# Antibody Fv design against small ribosomal subunit protein uS8

Target, uS8 (residues unprefixed): MINDIISDSLTRIRNAGMRKLETTKLLHSKVVEALVGIFQAKGYIESFNVIEEDKKKFINVVLKYDEKGKSVINELKRISKPGRRVYKGKDEIKRFKNGYGTIVVSTSHGVLANDEAYKAGVGGEILCTIW

Starting Fv (heavy H: and light L:, each numbered sequentially): VH: DVQLQESGPSLVKPSQTLSLTCSVTGDASKARQWSWIRKFPGNRLEYMGYVLRRGKAYYNPSLKSRISITRDTSKNQYYLDLNSVTTEDTATYYCANLNFDYWGQGTLVTVSA VL: DIVLTQSPATLSVTPGNSVSLSCRASQSVSNYLHWYQQKSHESPRLLIKFASTLESGIPSRFSGSGSGTDFTLSINSVETEDFGMYFCQQIRILPYTFGGGTKLEIK

The predicted pose of the binder on its target:
Amino acid sequence: MINDIISDSLTRIRNAGMRKLETTKLLHSKVVEALVGIFQAKGYIESFNVIEEDKKKFINVVLKYDEKGKSVINELKRISKPGRRVYKGKDEIKRFKNGYGTIVVSTSHGVLANDEAYKAGVGGEILCTIW
Amino acid sequence: DVQLQESGPSLVKPSQTLSLTCSVTGDASKARQWSWIRKFPGNRLEYMGYVLRRGKAYYNPSLKSRISITRDTSKNQYYLDLNSVTTEDTATYYCANLNFDYWGQGTLVTVSA
Amino acid sequence: DIVLTQSPATLSVTPGNSVSLSCRASQSVSNYLHWYQQKSHESPRLLIKFASTLESGIPSRFSGSGSGTDFTLSINSVETEDFGMYFCQQIRILPYTFGGGTKLEIK
């Protein structure tokens, strides 16, 4: 049983990058799919796709590395957790790491990167940070 | 910039193996994962599969018993082998990167006796 | 496999007019859909990625919209160089699949 599927997914991505694996498989949920979609759009992973094995859905993530073979993800941190949720307004999410990083925010408009959430004029639950 | 060029035979006999090469020039370090796609007469496109930078591959289940996609990173070449071809394998074959922003020019392969 | 249905199969238009091309998926592909242009004897050219993001170097008269199962490619003020085939492709679920195409032709 997974109590925090987001934490589980982030841990799998982090561990796969440390081990320099080509892919890692995550348990599927709509929120995790949206989160890895942001990671792809921001250049932290090469790609992802939904796969089905024995009628269960998973997410296959293709990891991204620089020309020296180092993971392009410097840090991947779970922020809001079950039992200790973290919310921030739009003015608190405008920038992260002087614009080099991304905050993933669960908003009324869906799961968004902080720059998209800021432009939409919304804040929300801070799911994770990546840089 | 990255350039891709497919090469191989334009005519293959039924039951033989179709073998194609995708050669990559330019900044190949930016696109190390590659796909094969084919376009049949009548404009139907089919995704065939990919190979990742260390050799892990995916194959479309419709082709899984017949297809192999491999690579030689020292030559910046990516290979498609399709076994036991029939006339229904006649198509234009393309290579493309995993994100589909780079495509080769395509090579027409005709399967005929 | 996810079936992508493109309509219309052929669209005749006078240059200068605007058009919209439809792509409908048999199940949700979220926003993981690409649009391509392919002219005779050329390779596909990526126009729109992730339903709505214009690929670098593509004229701004092209735009994409939609999510889930219904997607639209719009071309404002069609130019003579725009005639050819247009394909959608879903990249959410392997195997990736393509639509059957819409032929854009001069009226």

All structures and binding outcomes here are a model's predictions, not laboratory measurements.

## CDR-H1 and CDR-H2

The first mutant, H:S29I, is about as likely to bind as the starting design, by the model. The serine has no steady contact, while the isoleucine packs against target E67 for no evident benefit. The starting sequence remains the working design.

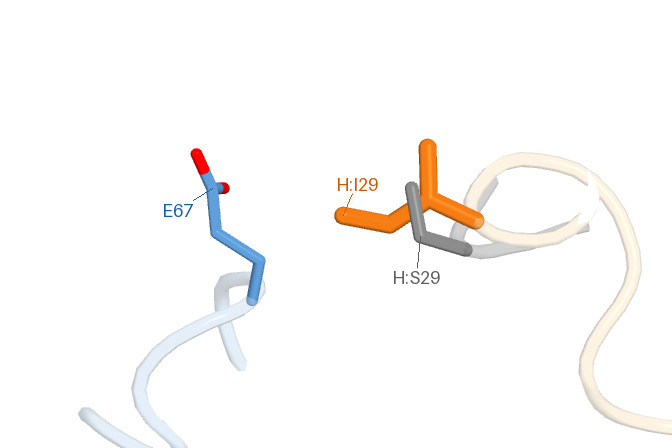
H:S29I beside target E67, with the old side chain gray, the new one orange and target residues blue, as in all close-ups. Only one of the repeated predictions is pictured each time, with dashes for its possible hydrogen bonds; a bond that most other predictions lack is treated as absent in the text.

With H:R32F and H:L52F together, predicted binding becomes far less likely. In the working design, H:R32 hydrogen-bonds to the backbone of target Y65, and H:L52 rests against E22 and V62. The mutant cannot be placed reliably on the target, so its contacts are unknown. Phenylalanine cannot donate arginine's hydrogen bond and may crowd the leucine's site, but either change could be responsible. Both are dropped.

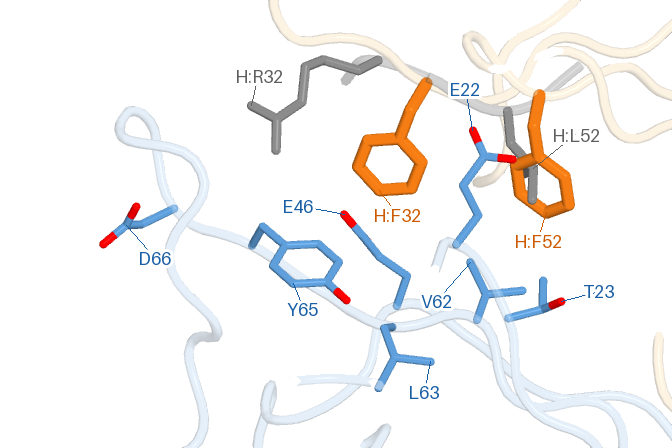
H:R32F and H:L52F with target E22, V62, Y65 and their neighbors.

The model finds H:R53I with H:G55V far less likely to bind. H:R53 normally lies against target Y65 and hydrogen-bonds to E22 through its backbone, while H:G55 grazes E22. No dependable bound arrangement emerges for the mutant, which is discarded. Two β-branched residues might distort this turn, particularly where one replaces a flexible glycine.

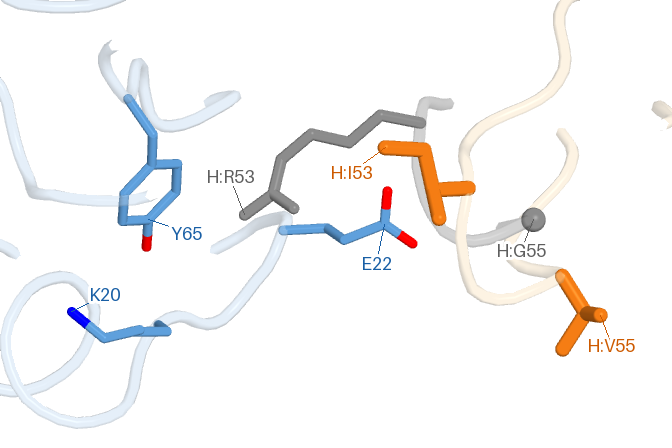
H:R53I and H:G55V, laid onto the working design's pose, near target K20, E22 and Y65.

## CDR-L3, CDR-H3 and neighboring loops

Pairing L:S30N with L:R92T makes binding much less likely in the model. L:N30 gains a hydrogen bond to target E33, which the serine only brushes. L:T92 keeps the backbone hydrogen bond with V50 but loses arginine's salt bridge to E33 and its packing on V50. Threonine may be too short to cover this patch, though the changes are not tested apart. Neither is kept.

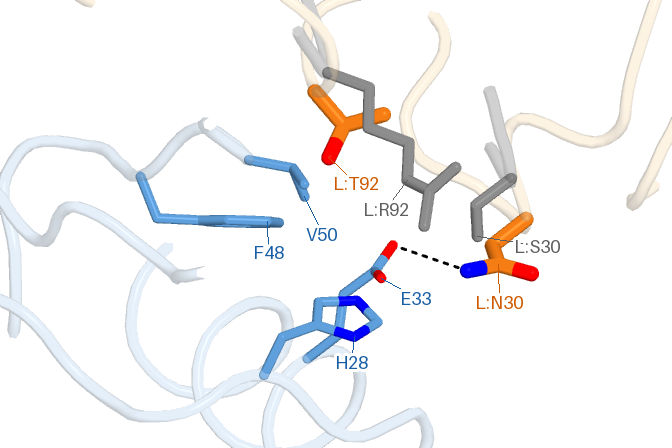
L:S30N and L:R92T near target H28, E33, F48 and V50.

H:N99T leaves the predicted chance of binding about level. Asparagine skims target Q40, E46 and S47, and threonine skims only Q40 and E46. Little seems to rest on these light contacts, and H:N99 stays.

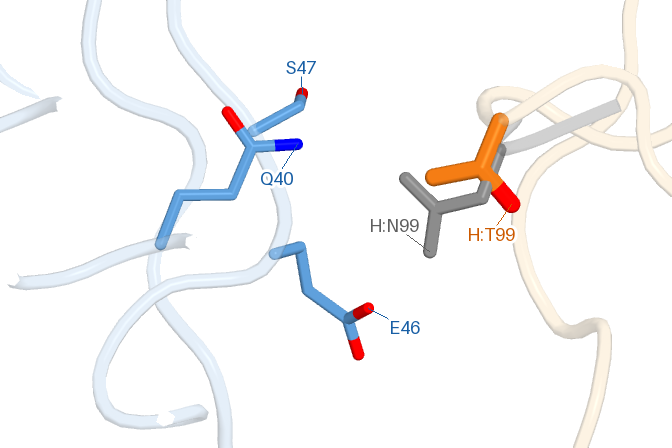
H:N99T near target Q40, E46 and S47.

A mutant carrying H:Q33R and H:L98I is less likely to bind, by the model. H:R33 loses glutamine's faint contact with target E46 and forms no steady salt bridge, despite the opposite charges. Position H:98 trades packing on V62 for packing on E46, perhaps a poorer partner for a nonpolar side chain. Nearby, H:R53 leaves Y65 and H:K56 loses its backbone bond to E22. A new bond from L:Y32 to the E33 backbone apparently does not compensate, and the pair is set aside.

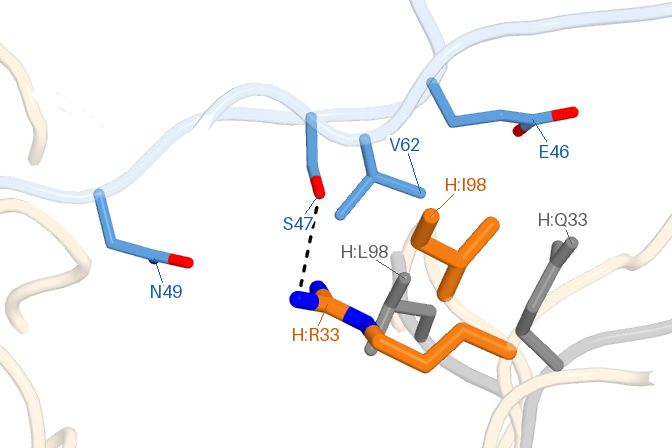
H:Q33R and H:L98I with target E46, S47, N49 and V62.

H:L98F plus L:L94I is about as likely to bind as the working design, the model predicts. H:F98 packs on target S47 instead of V62. L:I94 keeps leucine's contact with N49, reaches I51 and adds a backbone hydrogen bond with V50. Elsewhere, H:Y50 gains a bond to N60 while H:R53 loses its contacts with E22 and Y65. Gains and losses may cancel, and neither change is adopted.

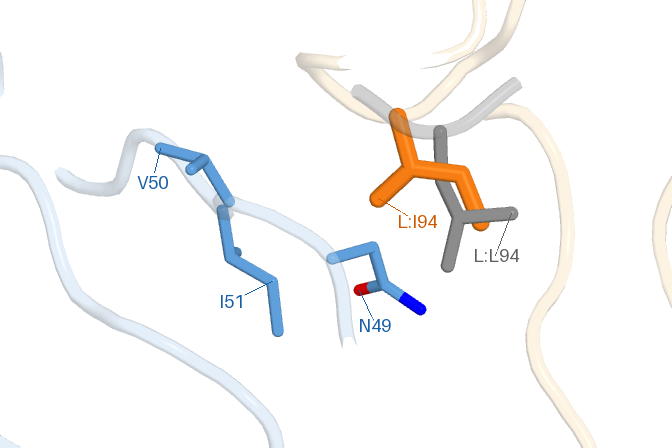
L:L94I beside target N49, V50 and I51.

Predicted binding is about equally likely with H:R32K. Lysine loses the hydrogen bond to the target Y65 backbone and finds no steady partner, while bonds appear from H:N99 to E46 and from L:Y32 to the E33 backbone. The arginine's bond therefore looks dispensable, although H:R32 stays in the working design.

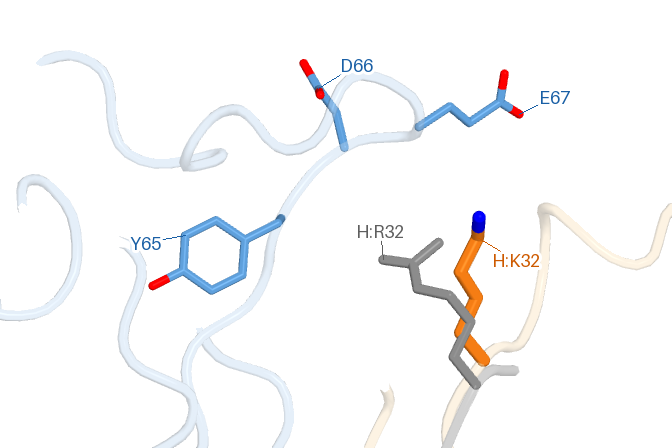
H:R32K near target Y65, D66 and E67.

## The light chain around target E33 and V50

Combining H:A28L and L:R92Y gives a mutant that is more likely to bind, by the model. Neither residue at H:28 contacts the target steadily. L:Y92 replaces the salt bridge to target E33 with a hydrogen bond and packing, and retains both the packing and the backbone bond at V50. It also removes a positive charge from beside K57. This makes tyrosine the more plausible cause, though it is not tested alone. Both changes enter the working design.

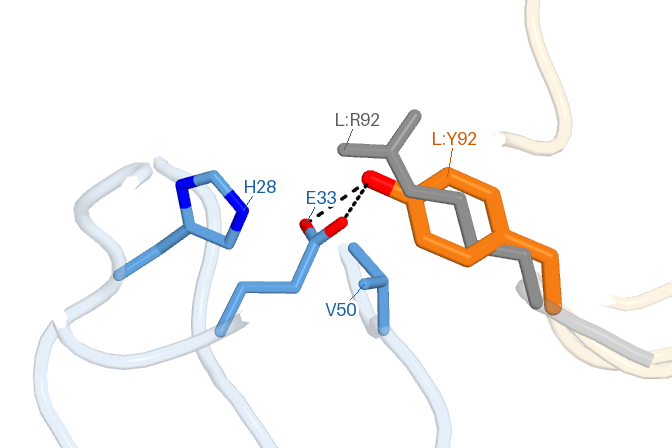
L:R92Y with target H28, E33 and V50.

Adding L:F50S and L:Y92W leaves the Fv far less likely to bind in the prediction. Serine gives up the phenylalanine's packing on target Q40. Tryptophan lies against E33, V50 and K57, but loses tyrosine's hydrogen bond to E33 and the backbone bond with V50. Either loss of fit could matter, and a new salt bridge from H:R32 to E46 does not rescue the mutant. Both changes are rejected.

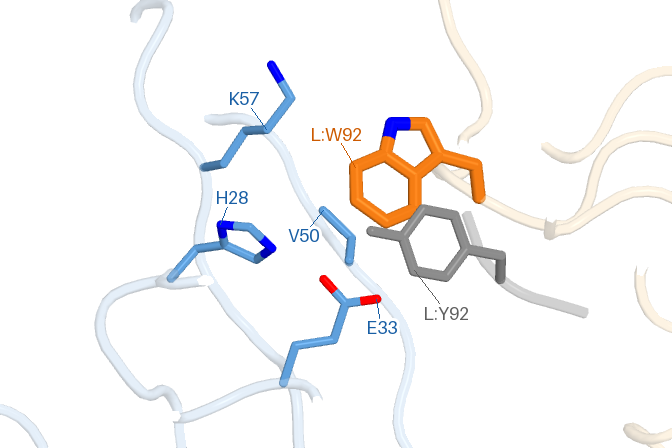
L:Y92W among target H28, E33, V50 and K57.

By the model, L:I93V with L:L94F is less likely to bind. The shorter valine only grazes target V50, where isoleucine packs. L:F94 makes a backbone hydrogen bond with V50 but loses leucine's packing on N49. Side-chain contact with this target strand thins at both positions, and the working design stays as it is.

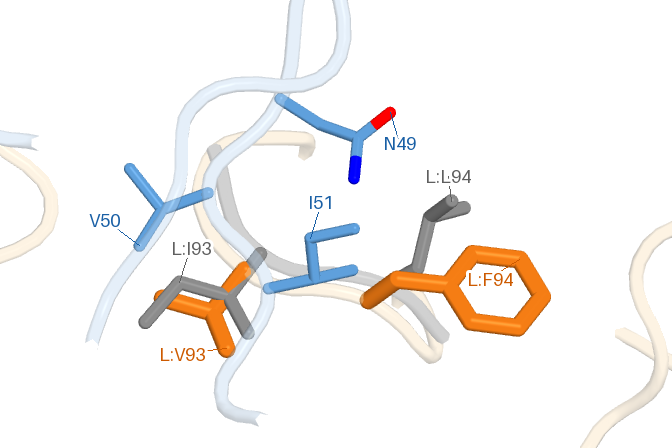
L:I93V and L:L94F along target N49, V50 and I51.

## The CDR-H2 contact with target E22 and V62

H:L52I alone is far less likely to bind, according to the model. Isoleucine packs on target E22 and V62 just as leucine does, so its own contacts do not explain the drop. H:R53 loses its backbone bond to E22, and H:R32 loses one to the D66 backbone. Branching closer to the main chain may disturb the loop's fit. Leucine is retained.

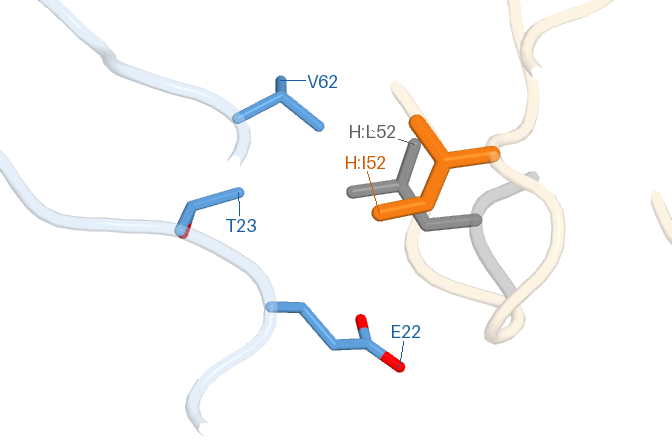
H:L52I beside target E22, T23 and V62.

## CDR-L3 and the surrounding loops

On its own, L:L94F makes binding less likely in the model. It again gains the backbone bond with target V50 and loses the packing on N49. This change is thus enough to cause a decline without L:I93V, perhaps because a rigid ring fits N49 less well than leucine or isoleucine. It is not kept.

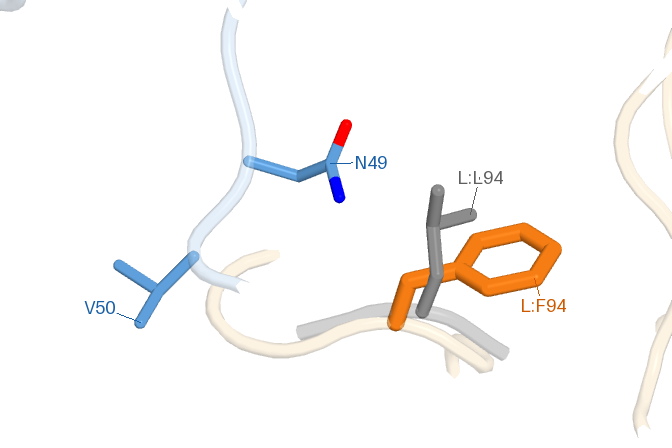
L:L94F next to target N49 and V50.

The model rates H:D101E with L:I91V as more likely to bind. H:101 has no steady target contact before or after, and L:91 only brushes target F48 in either form. Direct contacts do not account for the gain, which comes despite the loss of the H:R32 bond to D66. Both changes join the working design, with their separate contributions unknown.

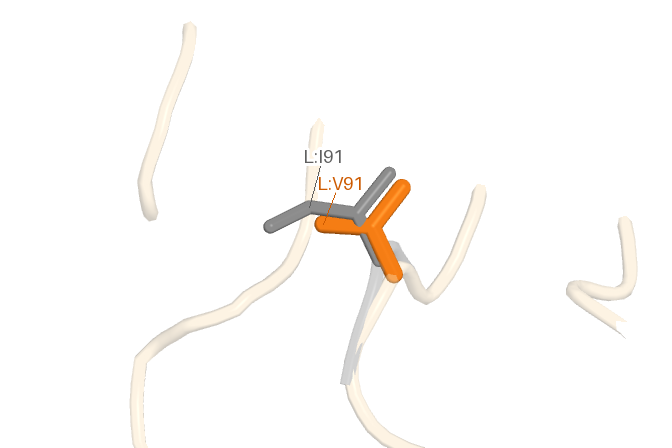
L:I91V, with no target residue close enough to be drawn.

For L:Y32L, the modelled likelihood of binding holds roughly steady. Leucine packs on target F48 as tyrosine does, suggesting that nonpolar bulk is sufficient here. Among the shifts elsewhere, L:F50 gains packing on Q40, while the bonds from H:G55 to E22 and from L:Y96 to N49 disappear. Tyrosine stays.

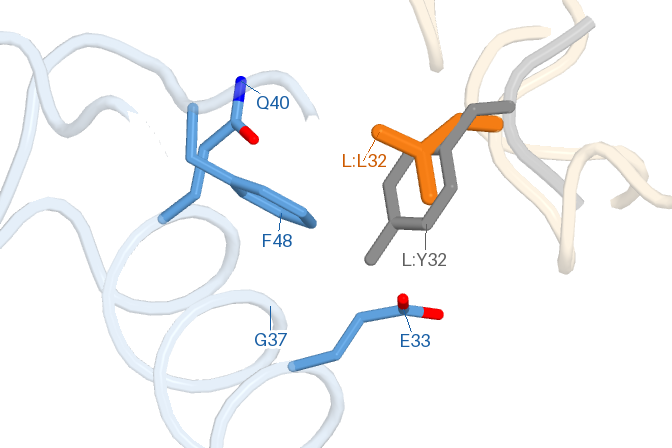
L:Y32L near target E33, G37, Q40 and F48.

With L:I93M, the Fv is more likely to bind, by the model. Both side chains pack on target V50, so no new contact explains the gain. The longer, unbranched methionine may settle against the valine more comfortably. The change is carried forward.

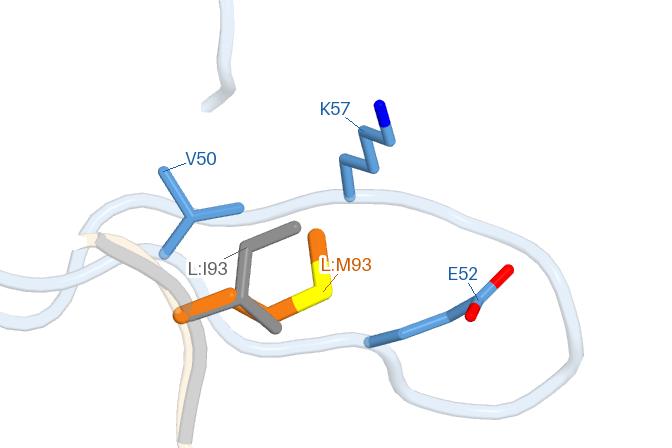
L:I93M with target V50, E52 and K57.

## The resulting interface

The best design overall carries H:A28L, H:D101E, L:I91V, L:R92Y and L:I93M. By the model, it is far more likely to bind than the starting Fv, and its interface is predicted with confidence.

Final sequence: VH: DVQLQESGPSLVKPSQTLSLTCSVTGDLSKARQWSWIRKFPGNRLEYMGYVLRRGKAYYNPSLKSRISITRDTSKNQYYLDLNSVTTEDTATYYCANLNFEYWGQGTLVTVSA VL: DIVLTQSPATLSVTPGNSVSLSCRASQSVSNYLHWYQQKSHESPRLLIKFASTLESGIPSRFSGSGSGTDFTLSINSVETEDFGMYFCQQVYMLPYTFGGGTKLEIK

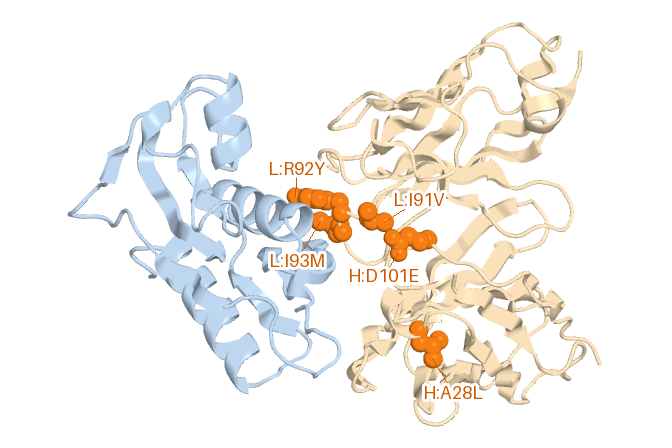
The whole final complex, with the target pale blue, the binder pale orange and side chains that differ from the start as orange spheres.

## What uS8 wants from a binder

The predictions favor a binder that holds two patches. At the first, CDR-L3 runs along target N49 to I51, with backbone hydrogen bonds from L:92 and L:94 to V50. Tyrosine suits L:92, where it bonds to E33 and covers V50 without placing a positive charge near K57. Methionine is preferred to isoleucine at L:93, and L:94 suits an aliphatic side chain that packs on N49. L:Y96 adds a hydrogen bond to N49, while either tyrosine or leucine at L:32 can cover F48.

At the second patch, the backbone of H:53 to H:56 hydrogen-bonds to target E22, H:R54 bonds to the K20 backbone, and H:Y50 bonds to N60. The model favors leucine at H:52, against E22 and V62, and preserving the shape of this loop appears important. H:29, H:32 and H:99 tolerate the single changes tried there.

The clearest changes to avoid are isoleucine at H:52 and phenylalanine at L:94, each unfavorable alone. Bulky or β-branched replacements in the CDR-H2 turn, threonine or tryptophan at L:92, and serine at L:50 are also suspect, though they appear only in paired changes. An added hydrogen bond or salt bridge does not by itself make predicted binding more likely.